# Design review: a minibinder for a nuclear transport factor 2 family protein

The target is a nuclear transport factor 2 family protein from Bacteroidota.

Target sequence: MTNKLITTAYNAFNARDIDAALATMTPNVRWPKAWEGDFVTGYDEIRDYWTRQWSEINPKVDPETITQLPNGRTEVTVHQVVKDLAGSIVFDGYVKHIFTITDNRIAAMEIAQIPENADL

Starting binder sequence: GIEEKIERLRRTLRLAYEEEEIAEVVLKAIERAERRVAEEAGEDGELKRYLIWLKLQRGATKNKIRSLKEFAERLVEKIKELEEEERRERQ

Predicted complex (target, then binder):
Amino acid sequence: MTNKLITTAYNAFNARDIDAALATMTPNVRWPKAWEGDFVTGYDEIRDYWTRQWSEINPKVDPETITQLPNGRTEVTVHQVVKDLAGSIVFDGYVKHIFTITDNRIAAMEIAQIPENADL
Amino acid sequence: GIEEKIERLRRTLRLAYEEEEIAEVVLKAIERAERRVAEEAGEDGELKRYLIWLKLQRGATKNKIRSLKEFAERLVEKIKELEEEERRERQ
């Protein structure tokens, strides 16, 4: 089910289990680089980016609410805590992630910056 | 009707372009601050954490710009669809 797929991806990310996280995704998945900006595509680019990210910061991303949107995408309200490598908090707040699911796998994620508008 | 919806979407599109323009200015300001703090930080723990925070803001701002561009593209496509429908209704 969609909720289990998404929570599996977050649990894998928090555990630094890249293989488990990628298993929830399509081969051409589009993923945002929250730390660096822009996006990456596909398994190799995600692995490189997350490895690089984790060498500088220690993020934890906890999904709290998962909502199905009218356009078929899924919105997740996430509690994100980012620590430096020494353990001090640099960011503690809420962000929204928008997932596109295809064939029971994550095909894309976006960090929501614009209200998802159902009236288009 | 259709004309009212088109006008609403065009207004939203203009606001999205304006917000993107503002975000571009903010991005440049963050990048300038990031360079200055990186030059000063050395081994200062507080400045190093502030640098990390600035990098988070830079990434978030770049992602906001991309989201606004993609949203504007969807608005343009929807407006085109409605304009074609309006033309057919007037024939």

All structures here are predicted, and every binding outcome is computed from their interfaces rather than measured.

## Along the binder's second helix

The variant combining Leu9Ile, Ile52Met, Lys64Thr and Arg74Phe is predicted to bind less tightly than the starting design, which remains the baseline. In the binder's second helix, Ile52 rests against target Trp35, Ile57, Asp84 and Val90, Lys64 meets target Gln113, and Arg74 lies near the like-charged target Arg73. Leu9, in the first helix, grazes target Leu120. The variant cannot be placed reliably on the target, so no single swap can be blamed.

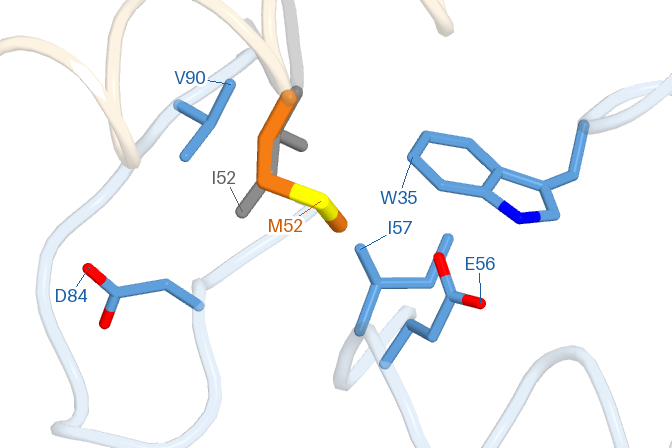
Ile52Met, overlaid on the earlier design's pose, with the old side chain gray, the new one orange, and target Trp35, Ile57, Asp84 and Val90 blue. The close-ups each come from a single predicted structure, whose polar contacts are dashed; the text counts only contacts that most of the models share.

Once Asn63Ile and Phe71Leu are introduced, the predicted interaction strengthens greatly, and both enter the baseline. Binder Asn63 only skims the target, whereas Ile63 settles against target Pro32, Lys33, Gly37, Asp38 and Ile111. Nearby, binder Ala60 gains a backbone-to-backbone hydrogen bond with target Ala34. Leu71 keeps the phenylalanine's contact with target Ile114. Isoleucine is easier to bury than a polar amide, which makes position 63 the likelier source of the gain, though the swaps are not tested separately.

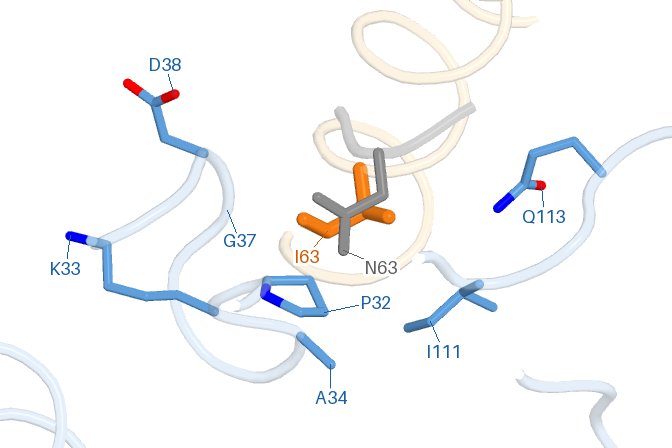
Asn63Ile among target Pro32, Lys33, Gly37, Asp38 and Ile111.

The predicted effect of Ile52Arg, Lys55Arg, Leu68Met and Arg74Tyr on binding is a large reduction. In the baseline, binder Ile52 and Lys55 both lean on target Trp35, Leu68 meets target Gln113, and Arg74 forms a salt bridge with target Glu110. No dependable arrangement emerges for the variant. Putting a charge at position 52, against the nonpolar target Trp35 and Val90, is a plausible cause.

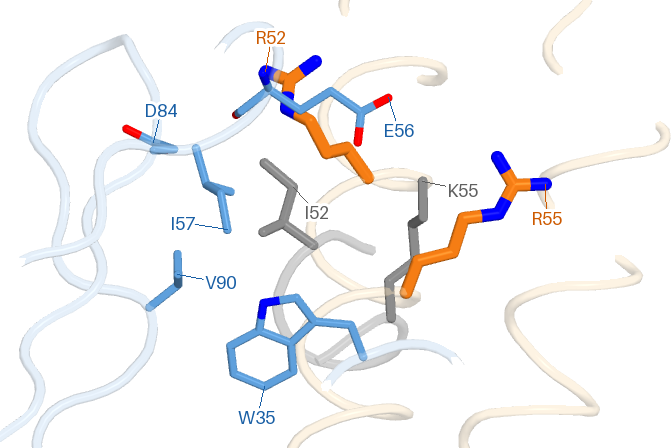
Ile52Arg and Lys55Arg near target Trp35, Glu56, Ile57, Asp84 and Val90.

Taken together, Arg66Lys, Leu68His, Glu70Trp and Arg74His are expected to loosen binding. Lys66 preserves the salt bridge to target Asp38 and the contact with target Phe39, while His68 reaches target Gln113 and Ile114. Trp70 and His74, however, find no lasting partners, so the salt bridges to target Arg30 and Glu110 disappear. Losing these, along with binder Ala60's hydrogen bond, may account for the decline.

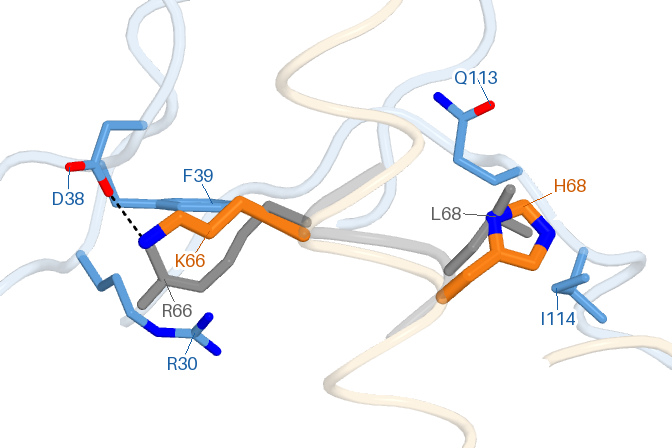
Arg66Lys and Leu68His with target Arg30, Asp38, Phe39, Gln113 and Ile114.

## The first helix and the middle of the interface

With Tyr17Val and Ile22Glu, the modelled interaction strengthens, and this variant becomes the baseline. Neither first-helix position holds a contact with the target before or after. Elsewhere, binder Thr12 picks up target Glu116 and binder Leu71 picks up target Leu120, while binder Arg8 loses a salt bridge to target Asp119 and binder Ile63 leaves target Ile111. The helices may sit differently, but the contacts do not directly explain the gain.

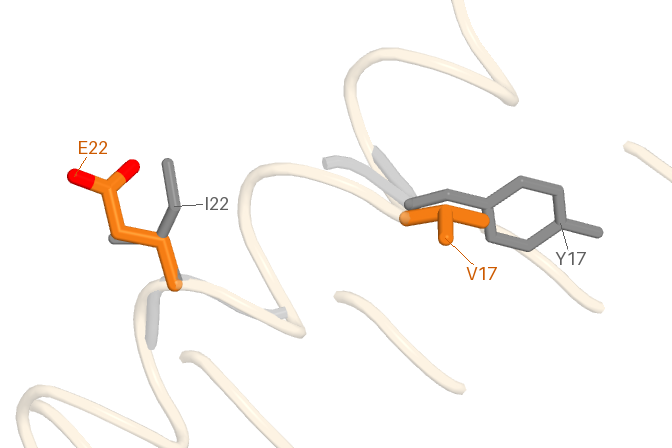
Tyr17Val and Ile22Glu, with no target residue near enough to draw.

Judged against this baseline, Ile63Ser, Ser67Asn, Glu70Asp and Leu75Ala bring a large reduction in predicted binding, and the binder's placement becomes uncertain. Serine removes most of the nonpolar bulk lying against target Pro32, Lys33, Gly37 and Asp38, and alanine trims the side chain that meets target Leu120. Aspartate keeps its charge but has less reach toward target Arg30. Any of these could matter, while binder Ser67 has only glancing contacts to lose.

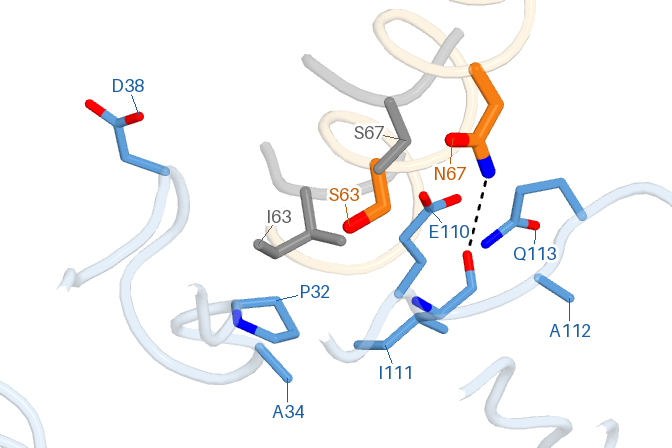
Ile63Ser and Ser67Asn beside target Pro32, Ala34, Asp38, Ile111 and Gln113.

The variant carrying Asp44Ser and Lys64Arg is predicted to bind about as tightly as the baseline, and is not carried forward. Binder position 44 lies in a loop and engages the target with neither side chain. Arg64 stays against target Gln113 and adds hydrogen bonds to it, including to its backbone. These bring no evident benefit, perhaps because they replace similar bonds to water.

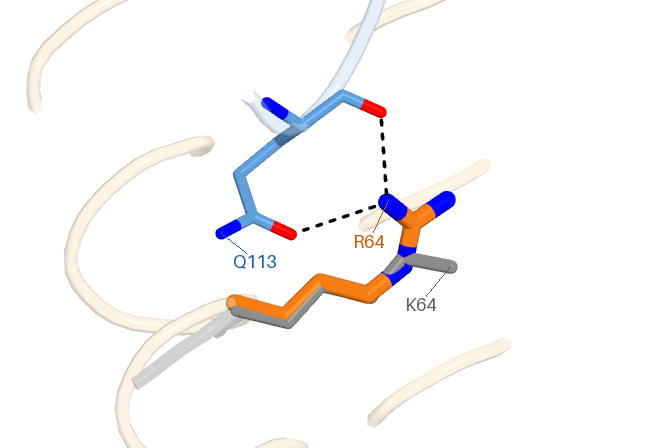
Lys64Arg next to target Gln113.

Once Lys64Ile and Ser67Met are in place, the predicted interaction weakens. Both new side chains lie against target Gln113, which binder Ser67 only brushes. The first helix gains contacts with target Asp119 but gives up those with target Ile114 and Glu116, and binder Ala60 loses its hydrogen bond. Added bulk at position 67 may push the binder out of its close fit.

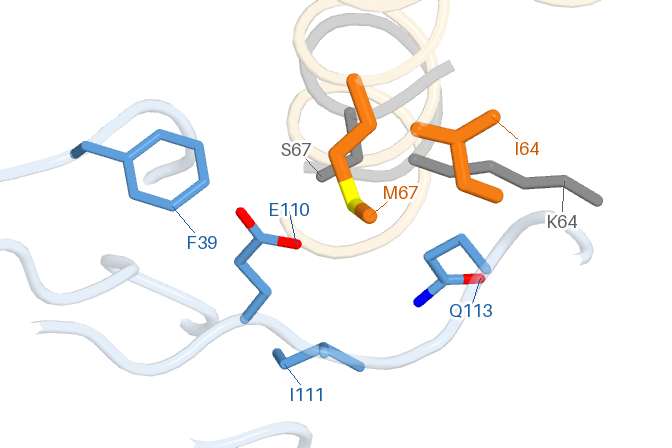
Ser67Met and Lys64Ile with target Phe39, Glu110, Ile111 and Gln113.

The computed effect of Lys62His and Lys64Met is a large drop in binding. Locally, His62 keeps the lysine's contact with target Gly37 and adds a hydrogen bond to the backbone of target Asp38, while Met64 still meets target Gln113. Farther off, binder Thr12, Leu71 and Arg74 lose target Glu116, Leu120 and Glu110, respectively. The local gain may come with a poorer fit elsewhere, though the cause is unclear.

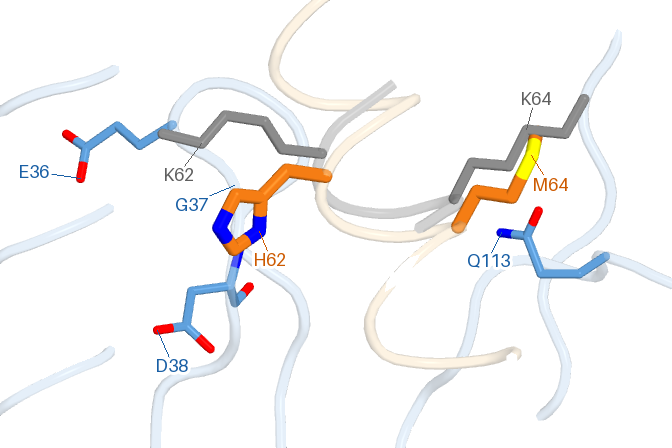
Lys62His and Lys64Met near target Glu36, Gly37, Asp38 and Gln113.

The Leu15Glu and Leu68Ala variant is expected to bind less tightly than the baseline. Binder Leu15 rests on target Ile114 and binder Leu68 on target Gln113, and neither replacement keeps a consistent contact. Glutamate is probably a poor partner for isoleucine, and alanine too short to span the gap. Binder Thr12 and Leu71 again part from target Glu116 and Leu120.

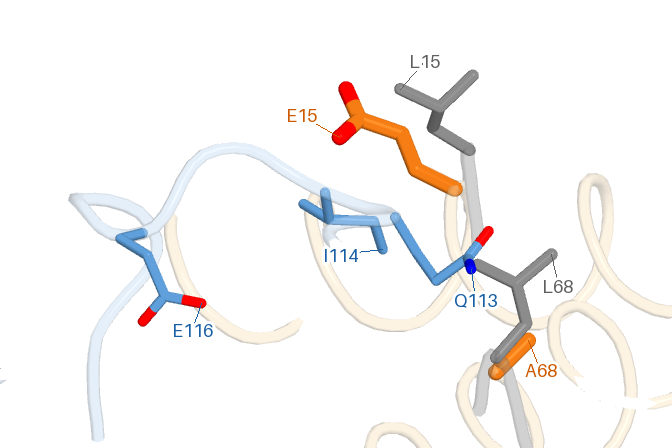
Leu15Glu and Leu68Ala with target Gln113, Ile114 and Glu116.

With Thr12Val and Ile63Arg, the modelled interaction weakens sharply. Val12 loses the threonine's contact with target Glu116. Arg63 hydrogen-bonds to the backbone of target Ala34 and lies along target Ile111 and Gln113, but abandons the isoleucine's contacts with target Pro32, Lys33, Gly37 and Asp38. Binder Ala60's hydrogen bond also goes. Alongside the results for asparagine and serine, this suggests that position 63 needs a compact hydrophobic side chain.

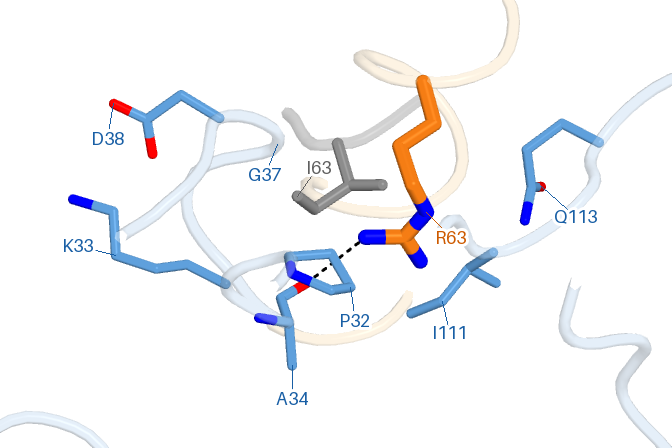
Ile63Arg among target Pro32, Ala34, Asp38, Ile111 and Gln113.

The effect of Leu15Pro and Ser67Ile on predicted binding is a reduction. Ile67 sits more firmly on target Phe39 than serine does, but Pro15 lets go of target Ile114, binder Leu68 leaves target Gln113, and binder Ala60 loses its hydrogen bond. Proline may distort the first helix, since it lacks a backbone amide hydrogen. Isoleucine at 67 may also crowd the interface, as suspected for methionine.

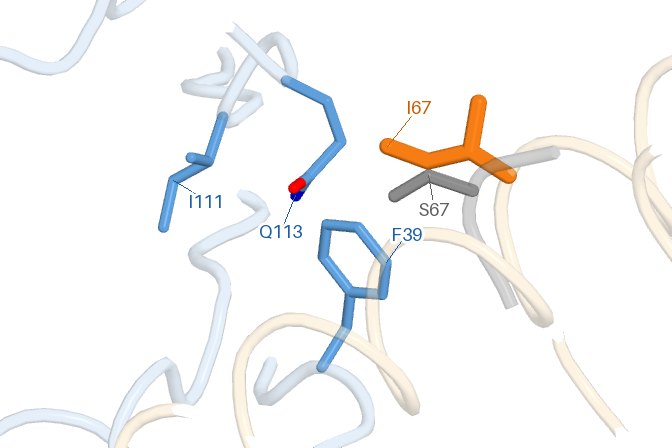
Ser67Ile beside target Phe39, Ile111 and Gln113.

## The flanks of the interface

Together, Ala23Leu and Trp53Phe are predicted to make binding far weaker. Binder Trp53 lies against target Val90, whereas the smaller Phe53 only grazes target Val90 and Phe91. Position 23 stays clear of the target, although a leucine there could disturb the binder's own packing. Either swap might underlie the distant changes, in which binder Thr12, Leu15 and Leu71 lose contacts and binder Lys5 pairs with target Asp119.

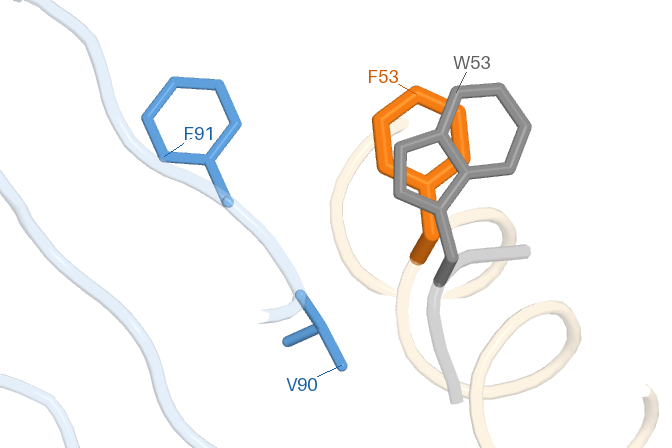
Trp53Phe next to target Val90 and Phe91.

Once Lys64Phe and Glu70Tyr are introduced, the computed interaction weakens greatly, leaving no trustworthy model of the complex. Phenylalanine puts a rigid ring where a flexible lysine meets target Gln113, and tyrosine removes the negative charge that pairs with target Arg30. The lost salt bridge is a reasonable suspect, since the tryptophan and aspartate variants at position 70 also fare poorly.

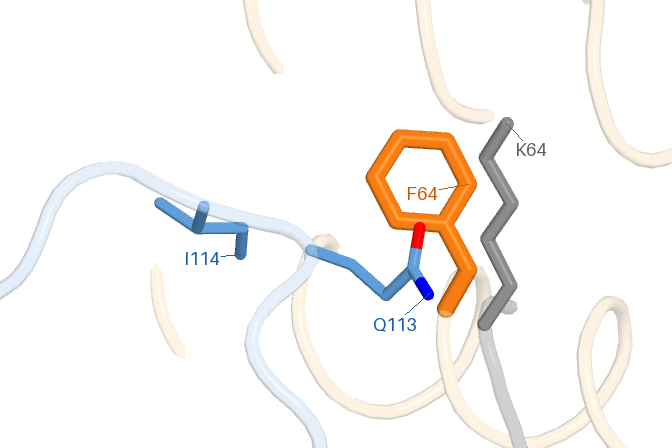
Lys64Phe near target Gln113 and Ile114.

The predicted effect of Lys64Ala and Arg74Tyr is roughly neutral, and the baseline stands. Even alanine at 64 still touches target Gln113. Tyr74 gives up the salt bridge to target Glu110, but escapes the like charge of target Arg73 and rests on target Leu120, changes that may offset each other. This tolerance hints that Arg74Tyr is not the main problem in the earlier variant containing Ile52Arg.

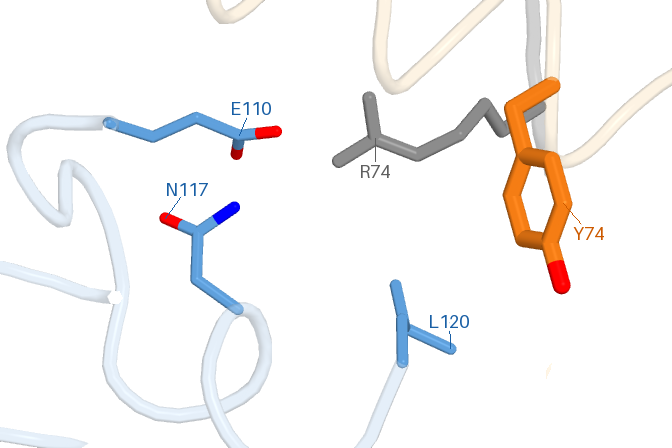
Arg74Tyr with target Glu110, Asn117 and Leu120.

The variant with Ala16Val, Glu19Gln, Ala41Val and Lys64Arg is predicted to bind more tightly, and becomes the baseline. In the first helix, Val16 brushes target Ile114, Gln19 brushes target Gln113 and Ile114, and Val41 stays off the target. Arg64 again hydrogen-bonds to target Gln113, and binder Arg74 gains a hydrogen bond to the backbone of target Leu120, while binder Thr12 and Leu15 lose their contacts. Because Lys64Arg gives no gain alongside Asp44Ser, the first-helix swaps probably contribute, alone or with the arginine.

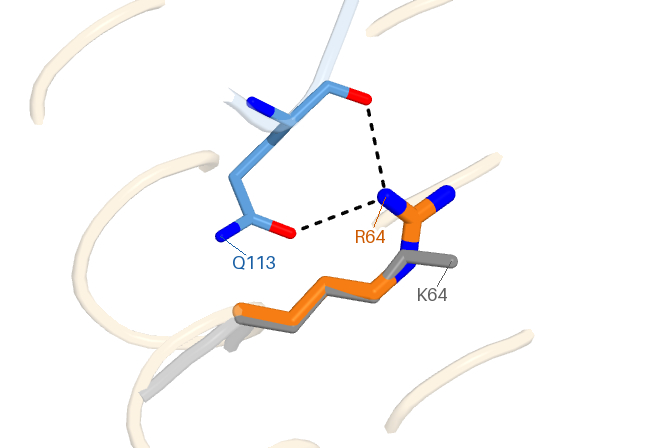
Lys64Arg beside target Gln113.

With Leu56Ala and Glu70Lys, the predicted interaction weakens severely, and the binder has no well-defined position. Alanine removes most of a side chain nestled against target Trp35, Val82 and Val90. Lysine reverses the charge facing target Arg30, which would turn attraction into repulsion. Both are plausible causes, and their shares cannot be separated.

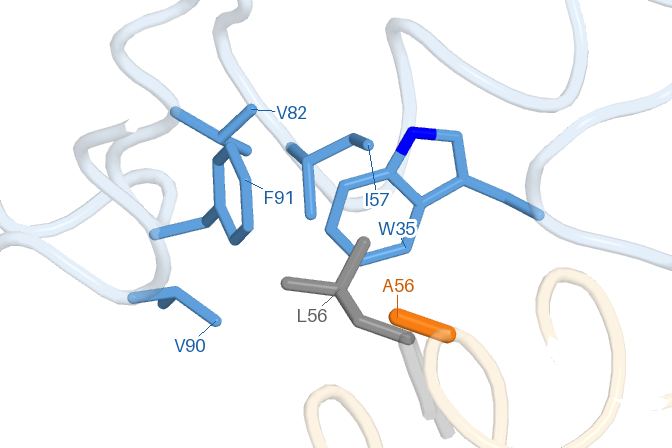
Leu56Ala among target Trp35, Ile57, Val82, Val90 and Phe91.

## The whole interface

The best design carries Ala16Val, Tyr17Val, Glu19Gln, Ile22Glu, Ala41Val, Asn63Ile, Lys64Arg and Phe71Leu. Its interface is modelled with confidence, and it is predicted to bind far better than the starting design.

Final binder sequence: GIEEKIERLRRTLRLVVEQEEEAEVVLKAIERAERRVAEEVGEDGELKRYLIWLKLQRGATKIRIRSLKELAERLVEKIKELEEEERRERQ

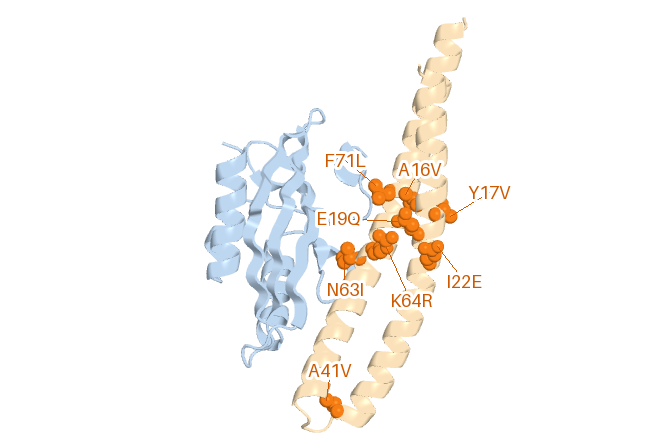
The final complex, with the target pale blue, the binder pale orange, and side chains that differ from the start as orange spheres.

The predictions favor an interface carried by the binder's second helix, although each residue's role is inferred from swaps made in groups. At the centre, they favor a compact hydrophobic residue, Ile63, against target Pro32 to Ala34, Gly37, Asp38 and Ile111, with binder Ala60 close enough to bond to the backbone of target Ala34. On one flank, nonpolar Ile52 and Leu56 cover the patch formed by target Trp35, Val82 and Val90. On the other, leucines at 68, 71 and 75 line target Gln113, Ile114 and Leu120.

Among charged positions, the favored arrangement pairs binder Glu70 with target Arg30 and keeps a positive side chain at 66 beside target Asp38. Every variant that replaces Glu70 is predicted to bind less well. Positions 64 and 74 allow some freedom, tolerating alanine and tyrosine together, and first-helix swaps can help even without direct contact.

The predictions argue against polar or charged residues at 63, a charge at 52, smaller side chains at 53, 56, 68 or 75, added bulk at 67, and glutamate or proline at 15. They also disfavor gaining a local hydrogen bond at the cost of packing across the rest of the interface.